Computed changes to a minibinder for a Bacillus minor capsid protein

The target is a minor capsid protein from Bacillus, possibly a single domain of it. Its sequence is: MAGFNVNINLSGVLNATSAALDHAQIAIDQQVLKDSNFYAPQDTGELKRSGIRASHPGSGKVIWDTKYASKVWNARRVSLDRNPNAKARWAEVAAAEHKGDWITVGQNAVNAYLRR

The site combines an exposed strand, K61 to T66, with several helices. Nonpolar residues dominate it, among them L14, L21, I28, V32, W73, W102, I103 and V110. Charged residues sit among them: D22, E92 and K99.

The binder is a 72-residue minibinder. A short strand at its start pairs with the target's strand, and two helices cover the target's helices. The starting sequence, which is the first baseline, is: MVIWLPFDFKPFRNKIKNIAKKLKEEEEEGEDKEEKEEAEKILEEIFRKVFKEFLEKILDELEESEEEEEEE

All structures and effects described here were calculated from modelled interfaces; none was measured in an experiment.

1. The first candidate carried L5M and L59F, and its predicted affinity was lower than the baseline's. Position 5 lies in the binder's strand, where both leucine and methionine packed on the target's K61. Position 59 is in helix 2. L59 had packed on K99 and I103, and F59 kept both and added W102. Losses appeared nearby: F7 no longer made its backbone hydrogen bond to Q25, L55 left I28, and E56 left I103. The larger aromatic ring may have disturbed these neighbors, but the two changes were not separated. The baseline stayed as it was.

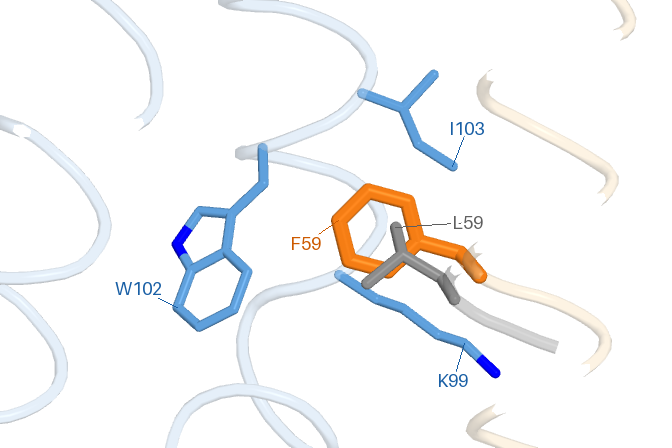
Close-up of L59F, with the old side chain in gray, the new one in orange and the target's K99, W102 and I103 in blue. These views use one predicted model apiece and draw its polar contacts as dashes; the text follows the consensus of the predictions, so the two can differ.

2. Next came L43V with D60L, both in helix 2, and the predicted effect was negative. L43 had packed on the target's V13 and L14, while the shorter V43 reached only V13. D60 had formed a salt bridge with K99, which an uncharged leucine cannot do, and L60 found no steady partner. E40 also lost its contacts with N9, although A39 now packed on I8. Lost nonpolar contact and lost charge pairing are both plausible causes, and the pair does not tell them apart. This candidate was not carried forward.

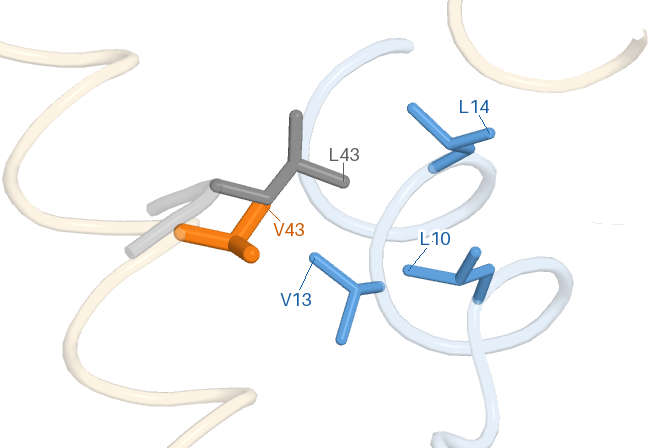
Close-up of L43V, with the target's L10, V13 and L14.

3. R13F and E56N were then combined, and the candidate was far less likely to bind, by the model. In the baseline, R13 on helix 1 was well anchored: it hydrogen-bonded to S18, both side chain and backbone, packed on L21 and formed a salt bridge with D22. E56 on helix 2 packed on I103. The model could not place the altered complex reliably, so no new contacts can be described. Phenylalanine has no charge to offer D22, which may be part of the reason. The baseline was kept.

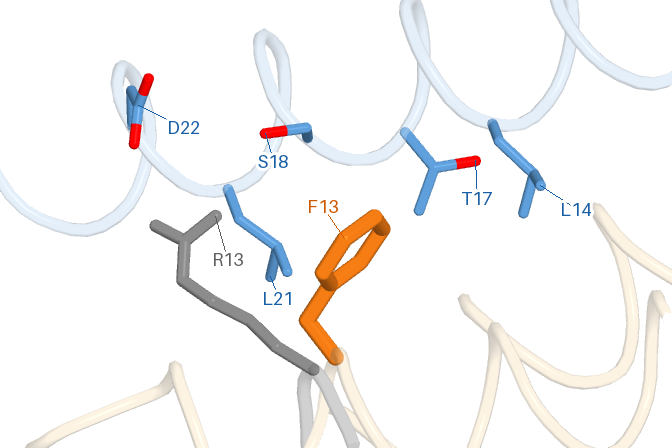
Close-up of R13F, with the target's L14, T17, S18, L21 and D22.

4. The next candidate joined M1D, at the start of the strand, to K36Q, near the start of helix 2. Its predicted affinity was higher, and it became the new baseline. M1 had packed on I63 and D65; D1 kept only D65. K36 had packed on V6, whereas Q36 packed on I8 and N9 and its side chain hydrogen-bonded to the backbone of N9. E40 gave up its own contacts with N9, while L23 and L43 gained packing on L10 and E27 on I8. Glutamine's polar, uncharged side chain appears to suit the N9 backbone, though M1D may also have contributed.

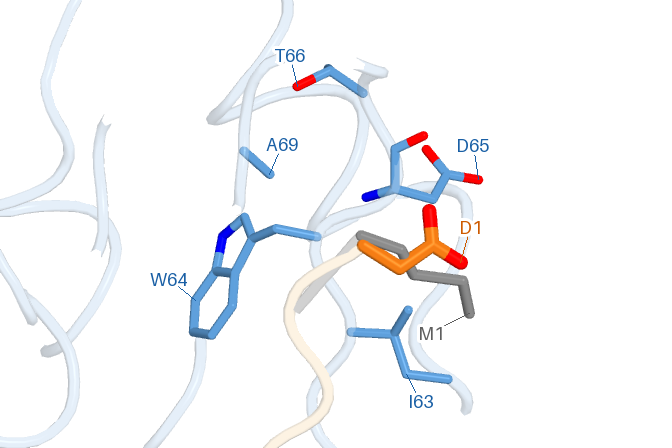
Close-up of M1D, with the target's I63, W64, D65, T66 and A69.

5. F9Y and E56W were computed to be strongly unfavorable together. F9, at the start of helix 1, had packed on L21, A24 and Q25, and E56 on I103. The altered complex had no dependable modelled pose, so the fate of those contacts is unknown. Tyrosine adds a polar hydroxyl to a ring that had rested partly on nonpolar residues, a possible cost, but tryptophan at 56 could equally be responsible. The design with D1 and Q36 remained the baseline.

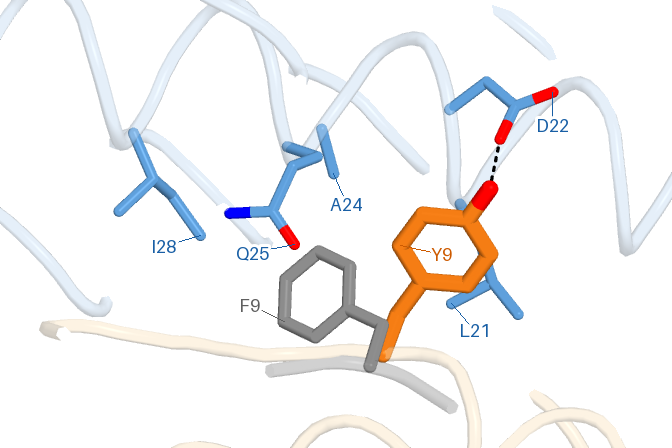
Close-up of F9Y, with the target's L21, D22, A24, Q25 and I28.

6. With E29M and F51H, the predicted effect was again negative, and large. E29, in the loop between the helices, had only grazed N5. F51, in helix 2, had been buried against L21, G106 and V110. Once more the model gave no trustworthy placement. Histidine is more polar than phenylalanine and so probably a poorer match for L21 and V110, but this candidate cannot show how much E29M mattered. Neither change was retained.

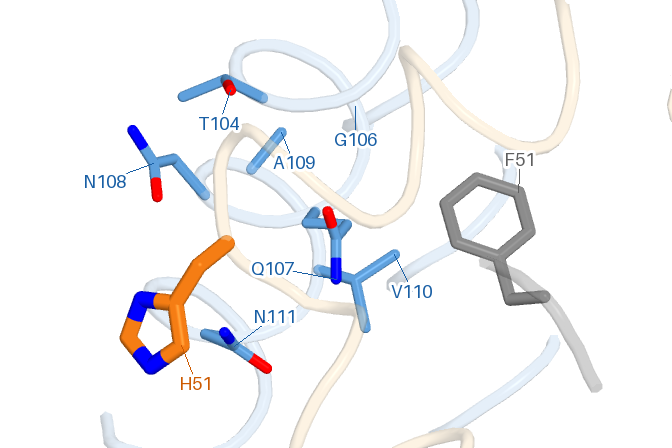
Close-up of F51H, laid onto the earlier design's pose, with the target's T104, G106, Q107, N108, A109, V110 and N111.

7. E29K was tried with K52P, and predicted affinity fell far below the baseline's. K29 made no steady contact. K52, within helix 2, had packed on Q107, while P52 only brushed Q107 and I103. Some contacts appeared, including I16 on T17 and a backbone hydrogen bond from F47 to Q107. Others vanished: R13's bond to the backbone of S18, E27's packing on I8 and Q36's bond to the backbone of N9. Proline tends to disrupt a helix, which is a likely reason for the decline. The baseline did not change.

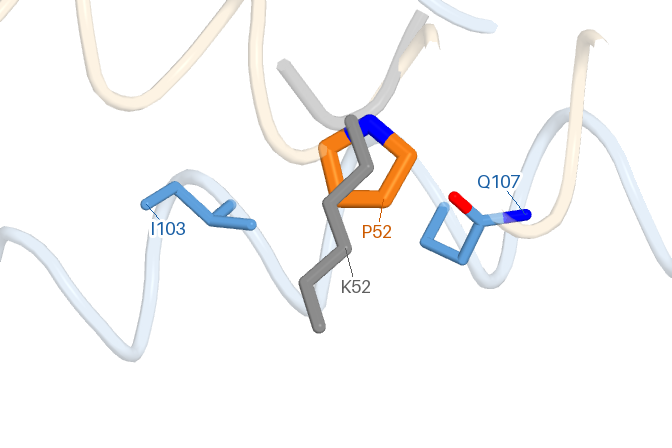
Close-up of K52P, with the target's I103 and Q107.

8. The following candidate, A20N plus E31A, was much less likely to bind, according to the model. A20 on helix 1 had packed on L14, and N20 still did. E31, in the loop, had only light contact with G3 and V6; A31 had equally light contact with N7 and N9. F51 gained packing on A24, but R13 lost its hydrogen bond to the side chain of S18. A larger, polar side chain facing L14 may be unwelcome, yet these modest shifts do not fully explain so large a drop. The earlier design was retained.

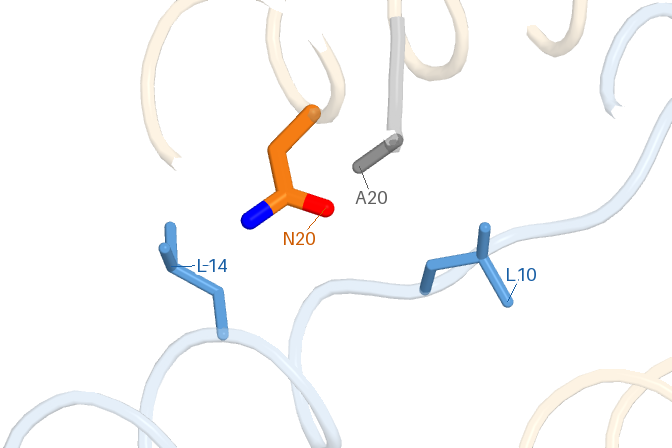
Close-up of A20N, with the target's L10 and L14.

9. L5M returned, this time with E67K, and the pair was computed to be favorable. Both were carried into a new baseline. M5 packed on K61 just as L5 had, and neither E67 nor K67, late in helix 2, had a steady partner on the target. The only clear gain was I3 packing on K61. The contacts therefore do not explain the improvement. L5M had earlier been part of a losing pair, so its value seems to depend on what accompanies it.

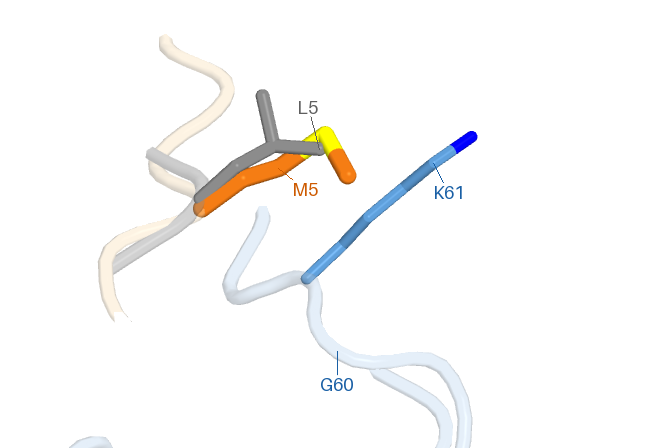
Close-up of L5M, with the target's G60 and K61.

10. Four changes came together here: W4E, D8S, L59F and E66L. Predicted affinity rose, and all four joined the baseline. W4 had packed on V32, W73, A91, E92 and W102 and paired through its backbone with V62; E4 had only loose contacts. In the new pose M5 took over the pairing with V62 and packed on V32, W64, A91 and W102. D1 gained bonds to T66 and S70, and S8 paired with G60 through its backbone. F59 packed on I28, W102 and I103. E66 had sat near E92, a like charge; L66 packed on W73, A91 and E92. Removing that repulsion may have helped, but no single change can be credited.

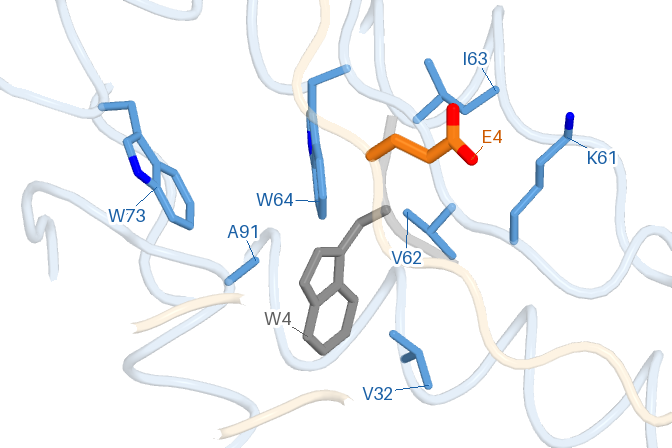
Close-up of W4E, with the target's V32, K61, V62, I63, W64, W73 and A91.

11. D1F, A20T, E29K and E35D made up the next candidate, whose predicted affinity was far lower. D1 had bonded to T66 through its backbone and to the backbone of S70 through its side chain. F1 kept packing on A69 and S70 but made neither bond, as expected for the S70 one, since phenylalanine's side chain is nonpolar. T20 packed on L10 and L14, K29 touched nothing steadily, and D35 lost E35's faint contact with I8. Q36 also lost its bond to N9. The four effects cannot be divided, and the baseline stood.

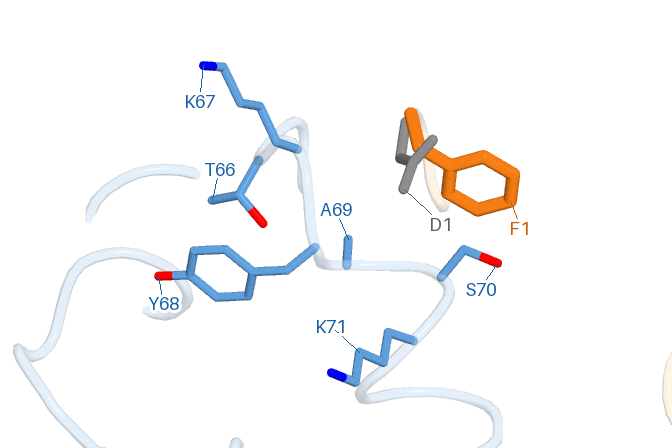
Close-up of D1F, with the target's T66, K67, Y68, A69, S70 and K71.

12. For F9L with R13K, the model predicted practically no difference in affinity, so the baseline was left alone. L9 still packed on L21, A24 and Q25 and kept its backbone hydrogen bond to Q25, losing only I28. K13 held the salt bridge with D22 and a hydrogen bond to S18, though not the bond to that residue's backbone. Each change preserved the main character of its position, nonpolar at 9 and positive at 13, which probably explains the small effect.

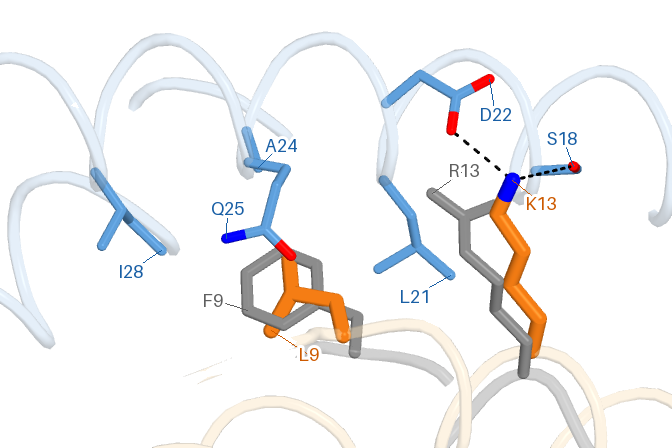
Close-up of F9L and R13K, with the target's S18, L21, D22, A24, Q25 and I28.

13. D1N, F7W, E27D and E35K were combined next, and the result was less likely to bind, by the model. N1 kept its backbone pairing with T66 but exchanged the bond to S70's backbone for one to K67's. W7, just after the strand, still packed on I28, D29, V32 and G60 and added a hydrogen bond to D29, but lost F7's packing on K61 and V62. D27 stayed on I8, and K35 barely met it. S8 lost its pairing with G60, and F9 left A24. The bulkier tryptophan may have shifted these neighbors, though other changes were present. None was adopted.

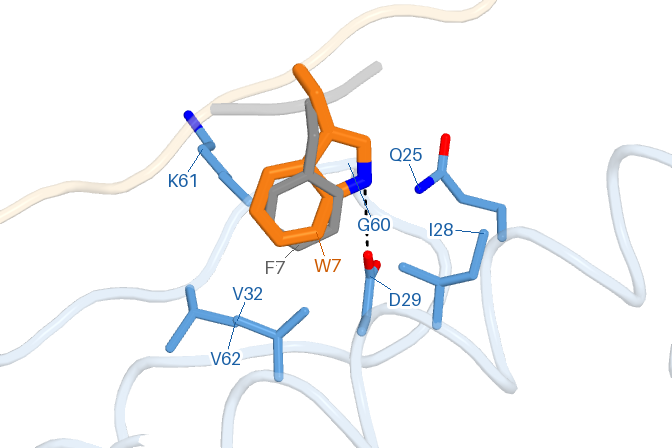
Close-up of F7W, with the target's Q25, I28, D29, V32, G60, K61 and V62.

14. E40R and L43I, neighbors on helix 2, were computed to be unfavorable as a pair. R40 packed on V13 as E40 had. L43 had packed on L10, V13 and L14, and I43 lost L14. K24 and E27 also lost their packing on I8. Isoleucine is as nonpolar as leucine but branches differently, so shape may matter here, as the earlier loss of L14 with valine also suggests. The baseline was unchanged.

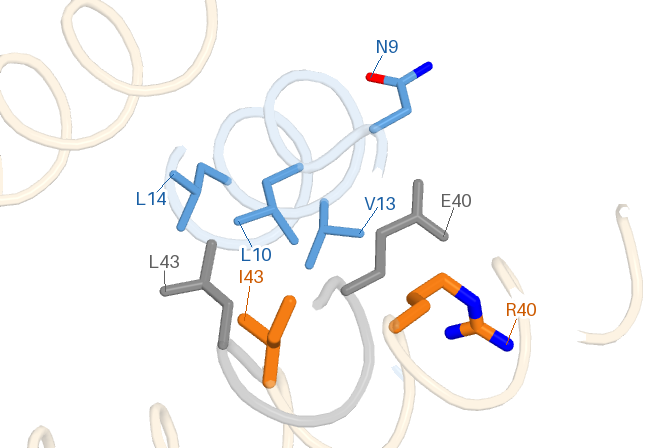
Close-up of L43I and E40R, with the target's N9, L10, V13 and L14.

15. M5F, A39M, E44Q and E71D gave a candidate with far lower predicted affinity. F5 kept M5's backbone pairing with V62 and its packing on V32, A91 and W102, but traded W64 for E92. M39 packed on I8, which A39 had only approached. Q44 stayed near L114, and position 71 had no steady contact either way. E4 gained a salt bridge with K61, while I3 lost W90 and both K24 and E27 lost I8. A rigid ring may fit less well than flexible methionine, but the contacts do not settle it. The baseline was kept.

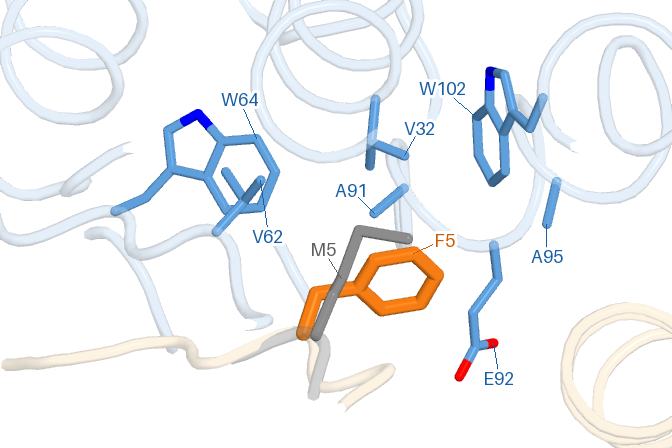
Close-up of M5F, with the target's V32, V62, W64, A91, E92, A95 and W102.

16. D1S and D60S left predicted affinity about level with the baseline, which was therefore retained. S1 kept the backbone pairing with T66, and its side chain hydrogen-bonded to the backbone of T66, K67, A69 and S70. S60 only brushed K99, giving up D60's salt bridge. Serine is small and polar, so it could plausibly replace aspartate at position 1; the K99 salt bridge seems to count for little here, unless a gain at position 1 hid its loss.

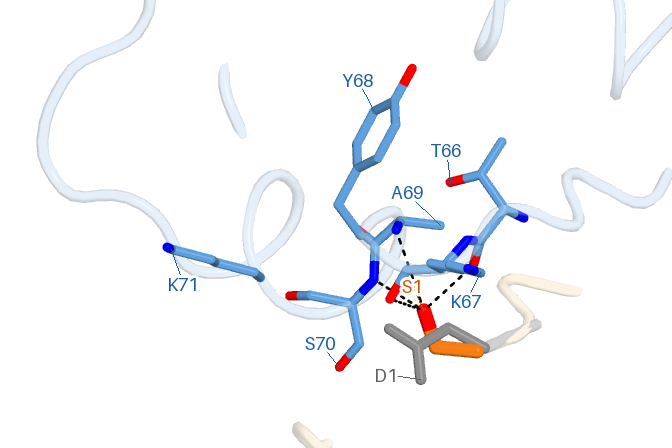
Close-up of D1S, with the target's T66, K67, Y68, A69, S70 and K71.

The best design overall was the baseline set by the W4E, D8S, L59F and E66L candidate, which also carried M1D, K36Q, L5M and E67K. Its predicted affinity was far higher than the starting design's. Its sequence is: DVIEMPFSFKPFRNKIKNIAKKLKEEEEEGEDKEEQEEAEKILEEIFRKVFKEFLEKIFDELEESLKEEEEE

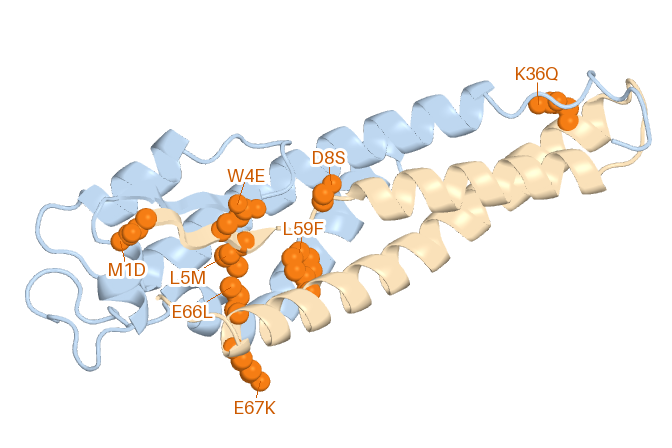
The whole final complex, with the target in pale blue, the binder in pale orange and the side chains that differ from the start as orange spheres.

What the predictions favor is a binder that pairs with the target's strand and covers its nonpolar helices. In the binder's strand, I3 and M5 pair with W64 and V62 and pack on the nonpolar residues around them. Phenylalanine at 5 appeared only in a much weaker combination. Position 1 seems to want a small, polar side chain that can bond near S70: aspartate and serine fared alike, while the group containing phenylalanine did much worse.

On helix 1, position 9 calls for a nonpolar side chain against L21 and A24, and position 13 for a positive one facing D22. Position 20 is best left as alanine, since asparagine and threonine both came with large losses. On helix 2, Q36 suits N9, L43 suits V13 and L14, and F51 suits L21 and V110. L55 and F59 cover I28 and I103, and L66 packs beside W73 and A91.

The things to avoid are proline within helix 2, a negative charge close to E92, and loss of the positive charge facing D22. Shortening or reshaping L43 also looks unhelpful, as both valine and isoleucine accompanied lower predictions. Most of these lessons come from changes made together, so they are leads to be tested one at a time.